Client: My target is the ribosomal processing cysteine protease Prp, from the Terrabacteria group: MTKAVFRKKEGLYINFEVNGHASYADSGNDIVCAGISTAVIMSINLLDKLIPDLFEVIQDDAVGYICLKNIEYSKMSTYDISIVTKIIDNLIETLESIQANYQNHLKVKIEN

The starting design is a 74-residue minibinder: MSFFKAALDASLKRLLEILEDSSGDSVEELKEFIREFRRALREEADDDDDDEEDRKFFKKVISKYKKNFLRKFK

A model of the two together, with the target as the first chain:
């Protein structure tokens, strides 16, 4: 079971973390974990192009953990903030599409 | 196109549509990156519906882009 948690406060994403996305390298789960991991990595690439050095990524491959945190909104224009929101909203929609087809493999949660 | 490649392509298409009215040098770089990735997904979709080829493709993508991030972050 991969768990993806997105934390949002007053309309702004605080952080997100994805746990268990690569911890099971058995053949039965590789494609689902690979799809989830690709979506997450792609979205982090987009954020890095838009706001380089304005967030942190923490990762532990041994347990299949990745976290994006400490988005420095005070250093961003309103325009950049709007694009960051669109990128993260889009990742959530992608993961919810995967969850709908693989409910035993992925749980997506948004916490306010 | 497999489920996961289709889901990723749909995600990228939606994001391009959301960004359609946005402009600026940084946003245009995002759009170009998205377009290039969509092209790669479509080129790989010429193969038969094969989970092993999809896993191979995704492992390449993950390995390439994850290494670039993790050298910058902890």
């Amino acid at each position: 079971m991969t768990k993806a948690v997105f934390r949002k406060k007053e309309g702004l994403y605080i952080n997100f973390e994805v746990n268990g996305h690569a911890s099971y390298a058995d053949s039965g789960n590789d494609i689902v974990c690979a799809g989830i991991s690709t979506a997450v990595i792609m979205s982090i690439n987009l954020l890095d192009k838009l706001i380089p050095d304005l967030f942190e990524v923490i990762q532990d491959d041994a347990v299949g953990y990745i976290c994006l945190k400490n988005i420095e909104y005070s250093k961003m224009s309103t325009y950049d903030i709007s694009i960051v929101t669109k990128i993260i909203d889009n990742l959530i929609e992608t993961l919810e599409s995967i969850q709908a087809n693989y409910q035993n493999h992925l749980k997506v949660k948004i916490e306010n | 196109m497999s489920f996961f490649k289709a889901a990723l392509d749909a995600s990228l298409k939606r994001l391009l549509e959301i960004l359609e009215d946005s402009s600026g040098d940084s946003v245009e770089e995002l759009k170009e990156f998205i377009r290039e990735f969509r092209r790669a997904l479509r080129e790989e979709a010429d193969d038969d519906d094969d989970d092993e080829e999809d896993r191979k493709f995704f492992k390449k993508v993950i390995s390439k882009y994850k290494k670039n991030f993790l050298r910058k972050f902890k």

How does it sit?

Consultant: All structures and outcomes here are computed predictions, not measurements. The binder uses three helices. On the first, Phe3 and Phe4 rest against target Ile98 and Tyr102, while Ser11 hydrogen-bonds to target Asn90 and Thr94. The second covers target Met42, Leu46 and Lys49. The third lays Phe58 and Ile62 along the target helix bearing Ala34 and Thr38, and the tail reaches target Phe55 and Val57.

Client: What happens on changing binder arginine 55 to tyrosine and tyrosine 65 to asparagine?

Consultant: The pair is predicted to be tolerated, without gain. On the third helix, Tyr55 extends contact from target Asp30 to Asn29, Ile31 and Ala34, while Asn65 replaces packing against target Asn45 with a hydrogen bond. The starting sequence remains the working design, the base for the next variant.

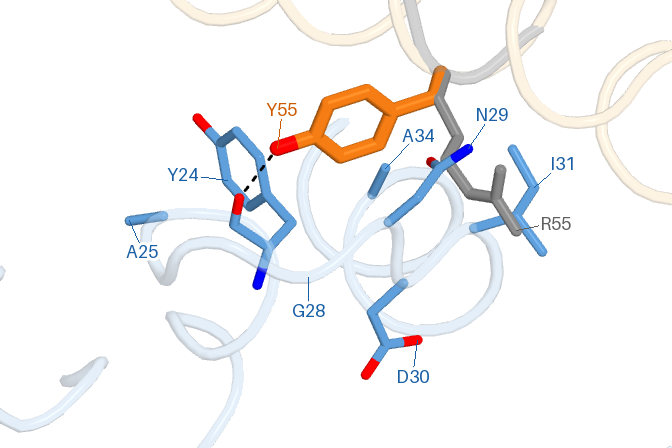
Arginine 55 to tyrosine near target Asp30 and Ile31, with the old side chain gray, the new one orange and target residues blue. In every panel, a dashed line is a polar contact in that particular model; the text goes by what most predictions agree on, which may be fewer bonds.

Client: And alanine 10 to glycine with lysine 72 to valine?

Consultant: The modelled interface holds about level, so neither is kept. Position 10 has no lasting target contact either way. In the tail, Val72 gives up a salt bridge to target Asp48, suggesting that this charge pair is dispensable.

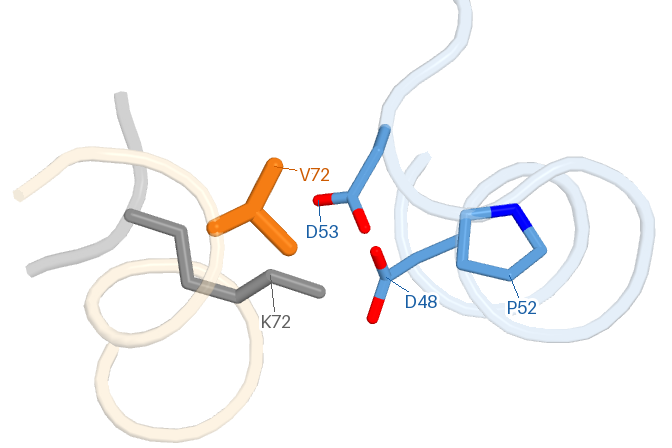
Lysine 72 to valine, near target Asp48 and Asp53.

Client: What about phenylalanine 69 to serine with lysine 72 to valine?

Consultant: This variant is predicted to bind better and becomes the working design. Phe69 lies against target Ile41, Ile44 and Asn45, whereas Ser69 hydrogen-bonds to target Asn45 and Asp48. Val72 now settles against target Asp48, Phe55 and Val57. Since valine brings no gain in the previous variant, the smaller serine may let the tail seat differently.

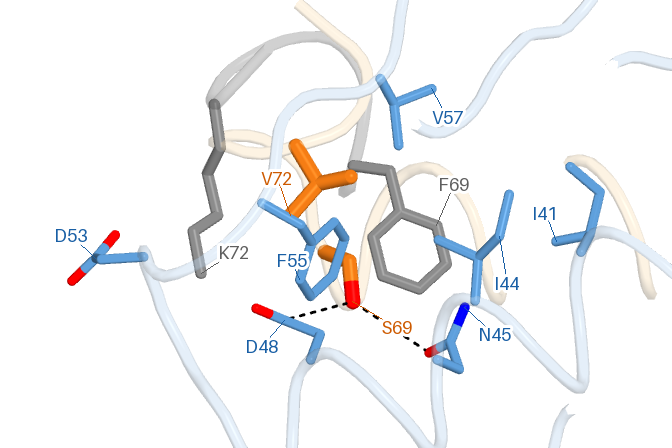
Phenylalanine 69 to serine and lysine 72 to valine, with target Asn45, Asp48, Phe55 and Val57.

Client: How do arginine 14 to serine and isoleucine 18 to tyrosine fare?

Consultant: Predicted binding is about the same, and the working design stands. On the first helix, Ser14 trades arginine's links to target Asn90, Glu93 and Thr94 for a hydrogen bond to target Lys86. Tyr18 adds contact with target Ile83, which may compensate.

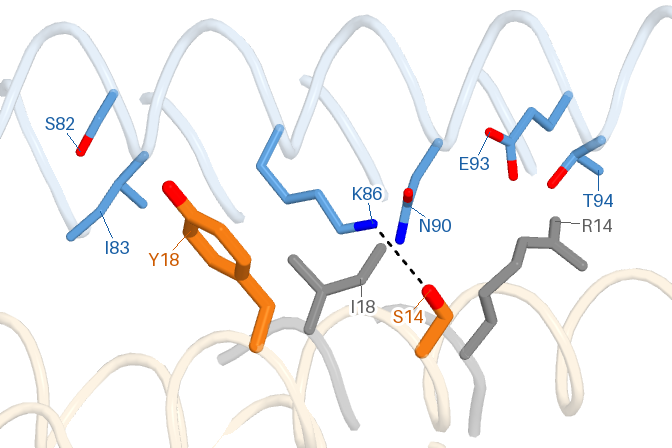
Arginine 14 to serine and isoleucine 18 to tyrosine, with target Ile83, Lys86 and Glu93.

Client: Suppose we change phenylalanine 3 to methionine, serine 26 to asparagine and phenylalanine 33 to aspartate?

Consultant: The modelled interface deteriorates. Met3 keeps target Tyr102 but loses Ile98 and Asn101. On the second helix, Asp33 gains a salt bridge to target Lys49 but leaves Asn45 and Leu46, while position 26 stays peripheral. Lost aromatic packing is a plausible cause.

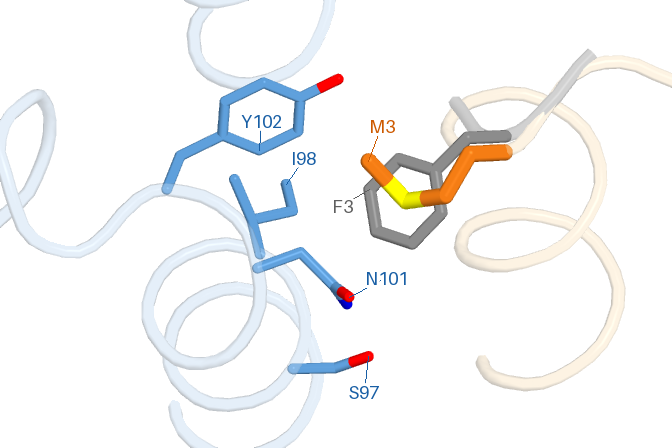
Phenylalanine 3 to methionine, beside target Ile98, Asn101 and Tyr102.

Client: What of phenylalanine 4 to glutamine, arginine 14 to histidine and isoleucine 34 to tryptophan?

Consultant: That variant is predicted to bind far worse. Phe4 occupies a hydrophobic target patch including Ile31, Val32, Ile98 and Tyr102. Gln4 hydrogen-bonds to the target backbone but loses Ile98, and its polar amide probably suits the patch poorly. His14 retains only target Asn90 and Trp34 still meets target Leu46, though either could share the blame.

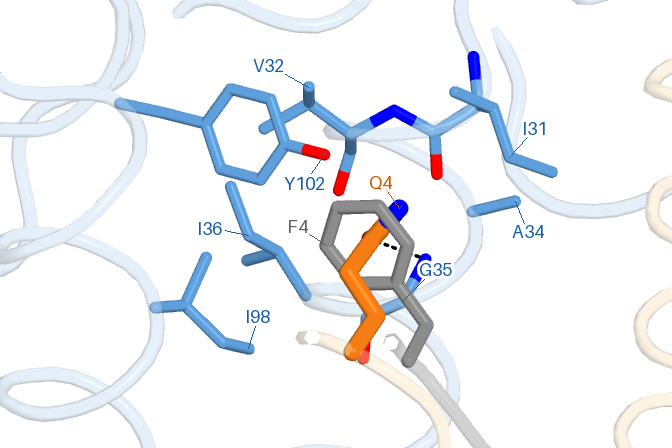
Phenylalanine 4 to glutamine, among target Ile31, Gly35, Ile98 and Tyr102.

Client: And arginine 14 to lysine, leucine 15 to phenylalanine and phenylalanine 58 to tryptophan?

Consultant: Together they are predicted to be very damaging, which the contacts do not readily explain. Lys14 loses hydrogen bonds but keeps the salt bridge to target Glu93, Phe15 touches more of the target, and Trp58 retains target Ile31, Ala34 and Thr38. The larger rings may fit awkwardly.

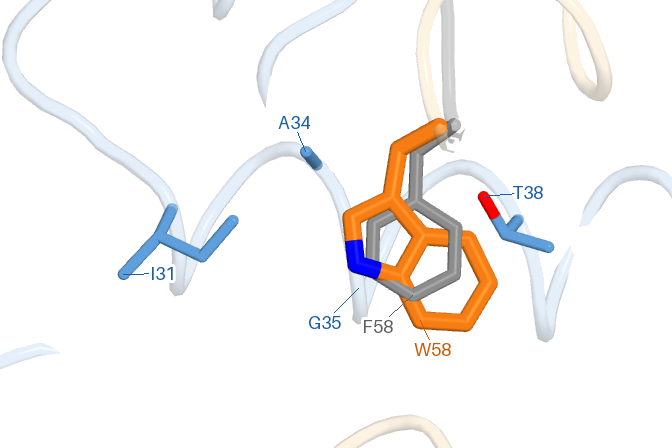
Phenylalanine 58 to tryptophan, against target Ile31, Ala34 and Thr38.

Client: What comes of alanine 7 to aspartate, aspartate 54 to tyrosine and arginine 55 to lysine?

Consultant: The modelled interface deteriorates sharply. Asp7 gains a hydrogen bond to target Ser97, Tyr54 stays on target Ile31, and Lys55 lets go of target Asn29 and Ile31. Binder Phe3 also loses target Ile98, so the new charge at position 7 might disturb nearby packing.

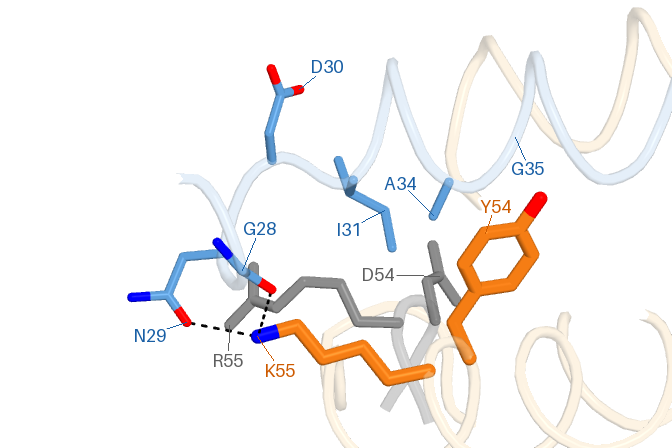
Arginine 55 to lysine and aspartate 54 to tyrosine, near target Asn29 and Ile31.

Client: How about isoleucine 62 to alanine with asparagine 68 to serine?

Consultant: Predicted binding is much worse. Ile62 rests on target Ser37 and Thr38, whereas alanine only grazes target Ile41, probably leaving a gap under the third helix. Ser68 also drops asparagine's hydrogen bond to target Asn45.

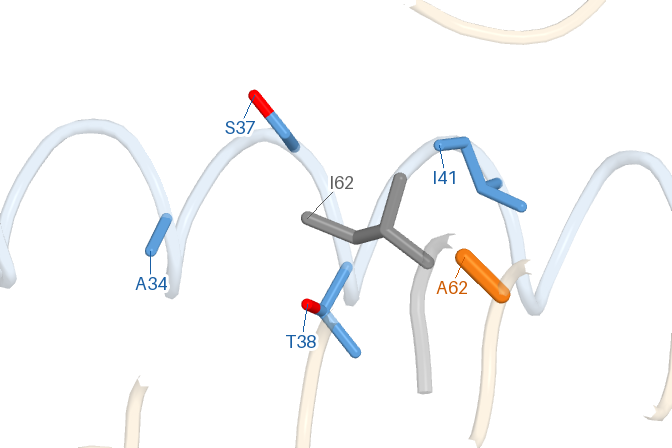
Isoleucine 62 to alanine, facing target Ser37, Thr38 and Ile41.

Client: And phenylalanine 3 to leucine, lysine 66 to methionine and phenylalanine 73 to glutamine?

Consultant: This set is predicted to be severely damaging. Phe73 covers a hydrophobic target surface including Ile41, Ile44 and Val57, which Gln73 abandons, probably loosening the tail. Leu3 keeps only target Asn101, and uncharged Met66 loses polar links to target Gln59 and Asp61.

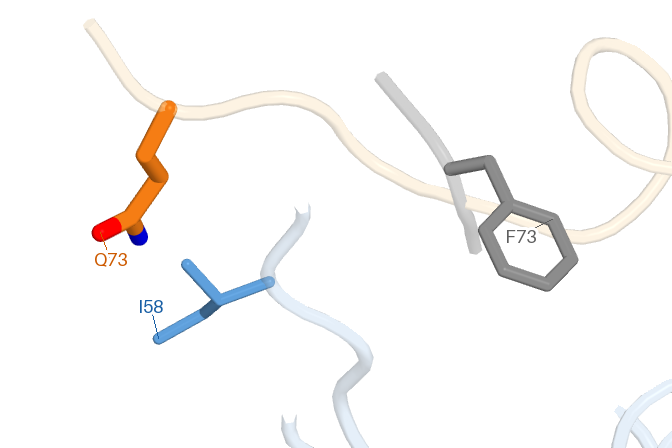
Phenylalanine 73 to glutamine, with target Ile58 and the old binder overlaid on the new pose.

Client: What about phenylalanine 4 to leucine, leucine 12 to alanine and tyrosine 65 to phenylalanine?

Consultant: The modelled interface improves, and all three join the working design. Leu4 touches less than phenylalanine but holds target Ile31, Ile98 and Tyr102. Ala12 releases target Met42, while Phe65 keeps target Asn45 and adds Ile41 and Met42. Without its hydroxyl, the ring may settle more readily on these nonpolar residues, though no change is isolated.

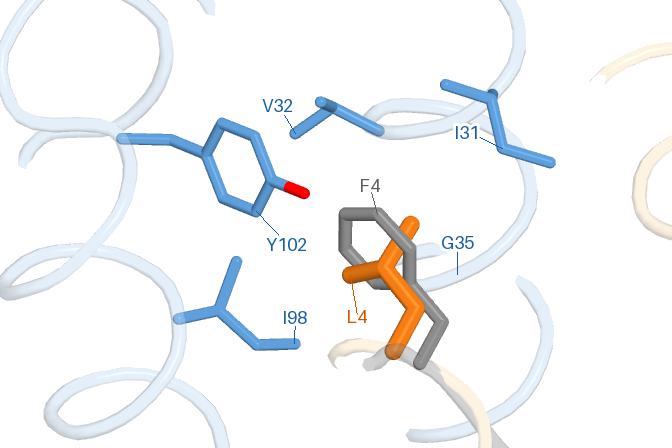
Phenylalanine 4 to leucine, among target Ile31, Ile98 and Tyr102.

Client: From there, what do leucine 4 to arginine and phenylalanine 73 to leucine do?

Consultant: The variant is predicted to bind far worse. Arg4 hydrogen-bonds to target Tyr102 but loses Ile98, bringing charge to a hydrophobic patch. Leu73 comes away from target Ile41, Ile44 and Val57, suggesting that hydrophobicity alone may not suffice in the tail.

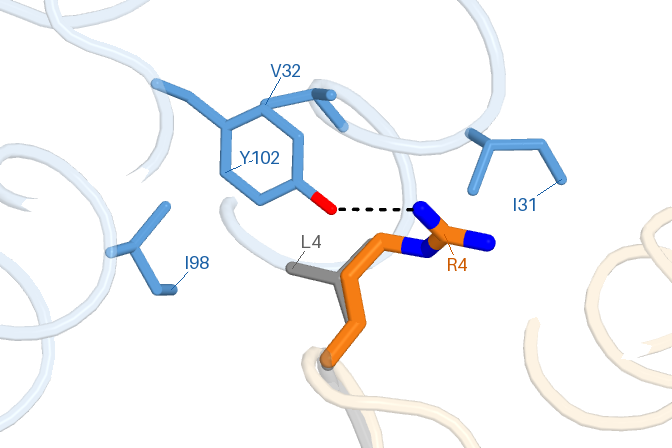
Leucine 4 to arginine, beside target Ile31, Ile98 and Tyr102.

Client: And aspartate 51 to glutamate with phenylalanine 58 to tyrosine?

Consultant: These are predicted to be damaging. Position 51 only brushes the target either way. Tyr58 keeps target Ile31, Ala34 and Gly35 but loses Thr38, so the added hydroxyl may displace the ring.

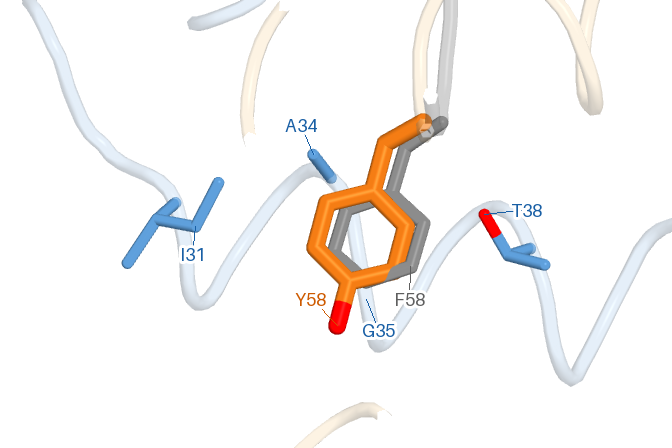
Phenylalanine 58 to tyrosine, against target Ala34, Gly35 and Thr38.

Client: How do serine 22 to valine, aspartate 51 to glutamate and phenylalanine 57 to leucine compare?

Consultant: They are predicted to be tolerated, but offer no gain and are not kept. In the loop, Val22 has less contact than serine with target Tyr79. Glu51 now rests on target Ile31, and position 57 still lacks a steady partner. Tolerance of Glu51 here points to Tyr58 as the previous variant's likelier problem.

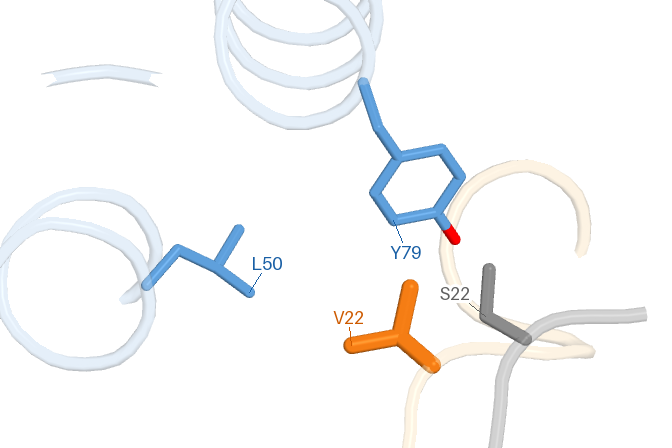
Serine 22 to valine, near target Leu50 and Tyr79, with the old binder overlaid on the new pose.

Client: What follows from arginine 14 to leucine, isoleucine 62 to leucine and valine 72 to alanine?

Consultant: The modelled interface deteriorates greatly. Leu14 cannot make arginine's polar bonds to target Asn90, Glu93 and Thr94, and Ala72 falls short of target Asp48, Phe55 and Val57. Leu62 keeps isoleucine's partners, so its role is unclear.

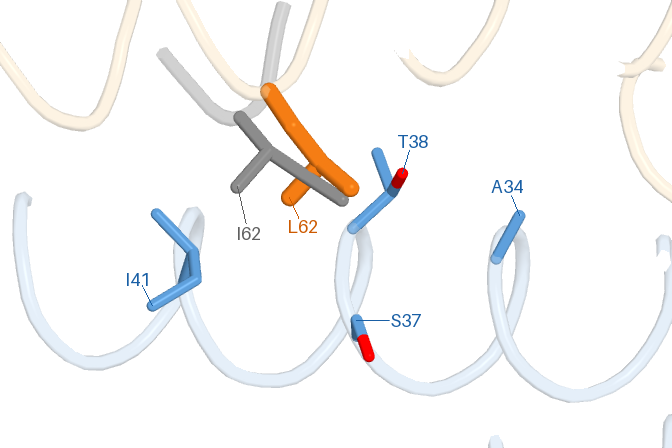
Isoleucine 62 to leucine, facing target Ser37, Thr38 and Ile41.

Client: And arginine 14 to histidine, isoleucine 62 to arginine and valine 72 to glutamate?

Consultant: Much worse binding is predicted. His14 merely skims target Asn90 and Glu93, Arg62 leaves target Ser37 and Thr38, and Glu72 loses valine's packing. Charges probably suit these close-fitting sites poorly, and target Asp48 may repel the glutamate.

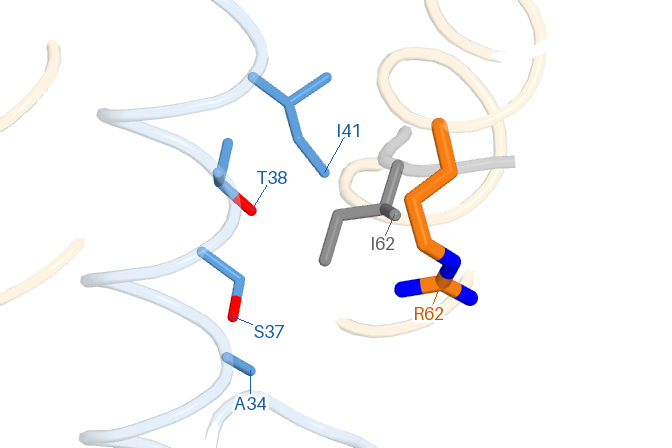
Isoleucine 62 to arginine, near target Ser37, Thr38 and Ile41.

Client: What about leucine 8 to isoleucine, leucine 15 to alanine and phenylalanine 58 to arginine?

Consultant: The combination is predicted to be highly damaging. Ile8 exchanges target Ala39 for Gly35, and Ala15 loses packing against target Ile87 and Asn90. Arg58 forms a salt bridge with target Asp30 but leaves Ile31, Gly35 and Thr38. The charge pair apparently cannot repay so much lost packing.

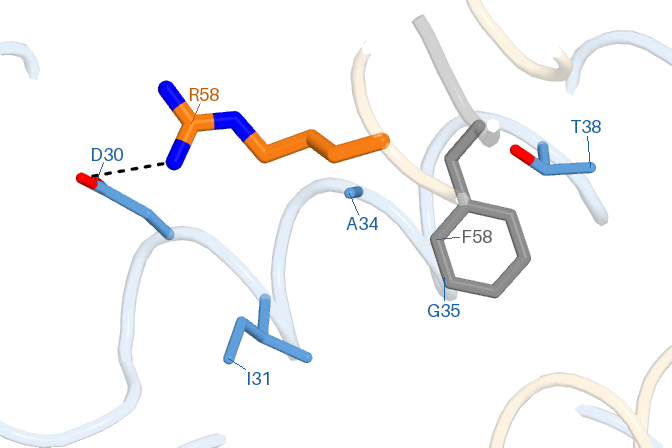
Phenylalanine 58 to arginine, with target Asp30, Ile31 and Thr38.

Client: Which design is best overall?

Consultant: The working design carrying Leu4, Ala12, Phe65, Ser69 and Val72 is predicted to bind better than the start, with a confidently modelled interface: MSFLKAALDASAKRLLEILEDSSGDSVEELKEFIREFRRALREEADDDDDDEEDRKFFKKVISKFKKNSLRVFK

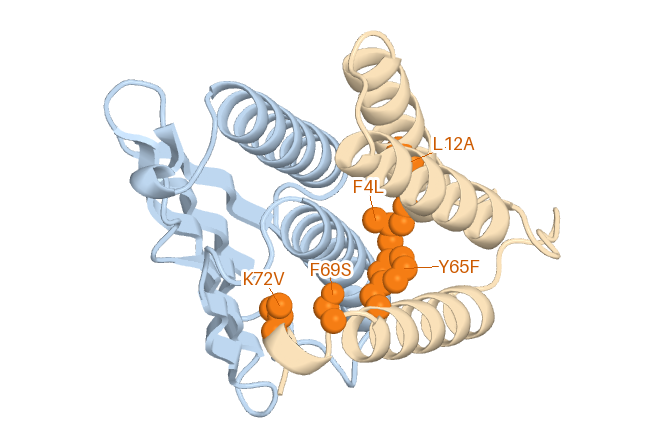
The final complex, with the target pale blue, the binder pale orange and side chains differing from the start as orange spheres.

Client: So what does this target want from a binder?

Consultant: The predictions favor well-fitted hydrophobic packing, although grouped changes make each position's role an inference. On the first helix, that means Phe3 and leucine or phenylalanine at 4 against target Ile98 and Tyr102, with Leu15 by target Ile87. On the second, Phe33 covers target Leu46. On the third, they favor Phe58, Ile62 and Phe65 along the target helix from Ile31 to Asn45. In the tail, they favor small, polar Ser69 beside target Asp48, with Val72 and Phe73 over target Val57.

Binder positions 22, 51 and 57 look more forgiving. The predictions disfavor polar or charged residues at 4, any of the tested replacements for Phe58 or Ile62, loss of the ring at 3 or 73, and salt bridges gained at the expense of hydrophobic contact.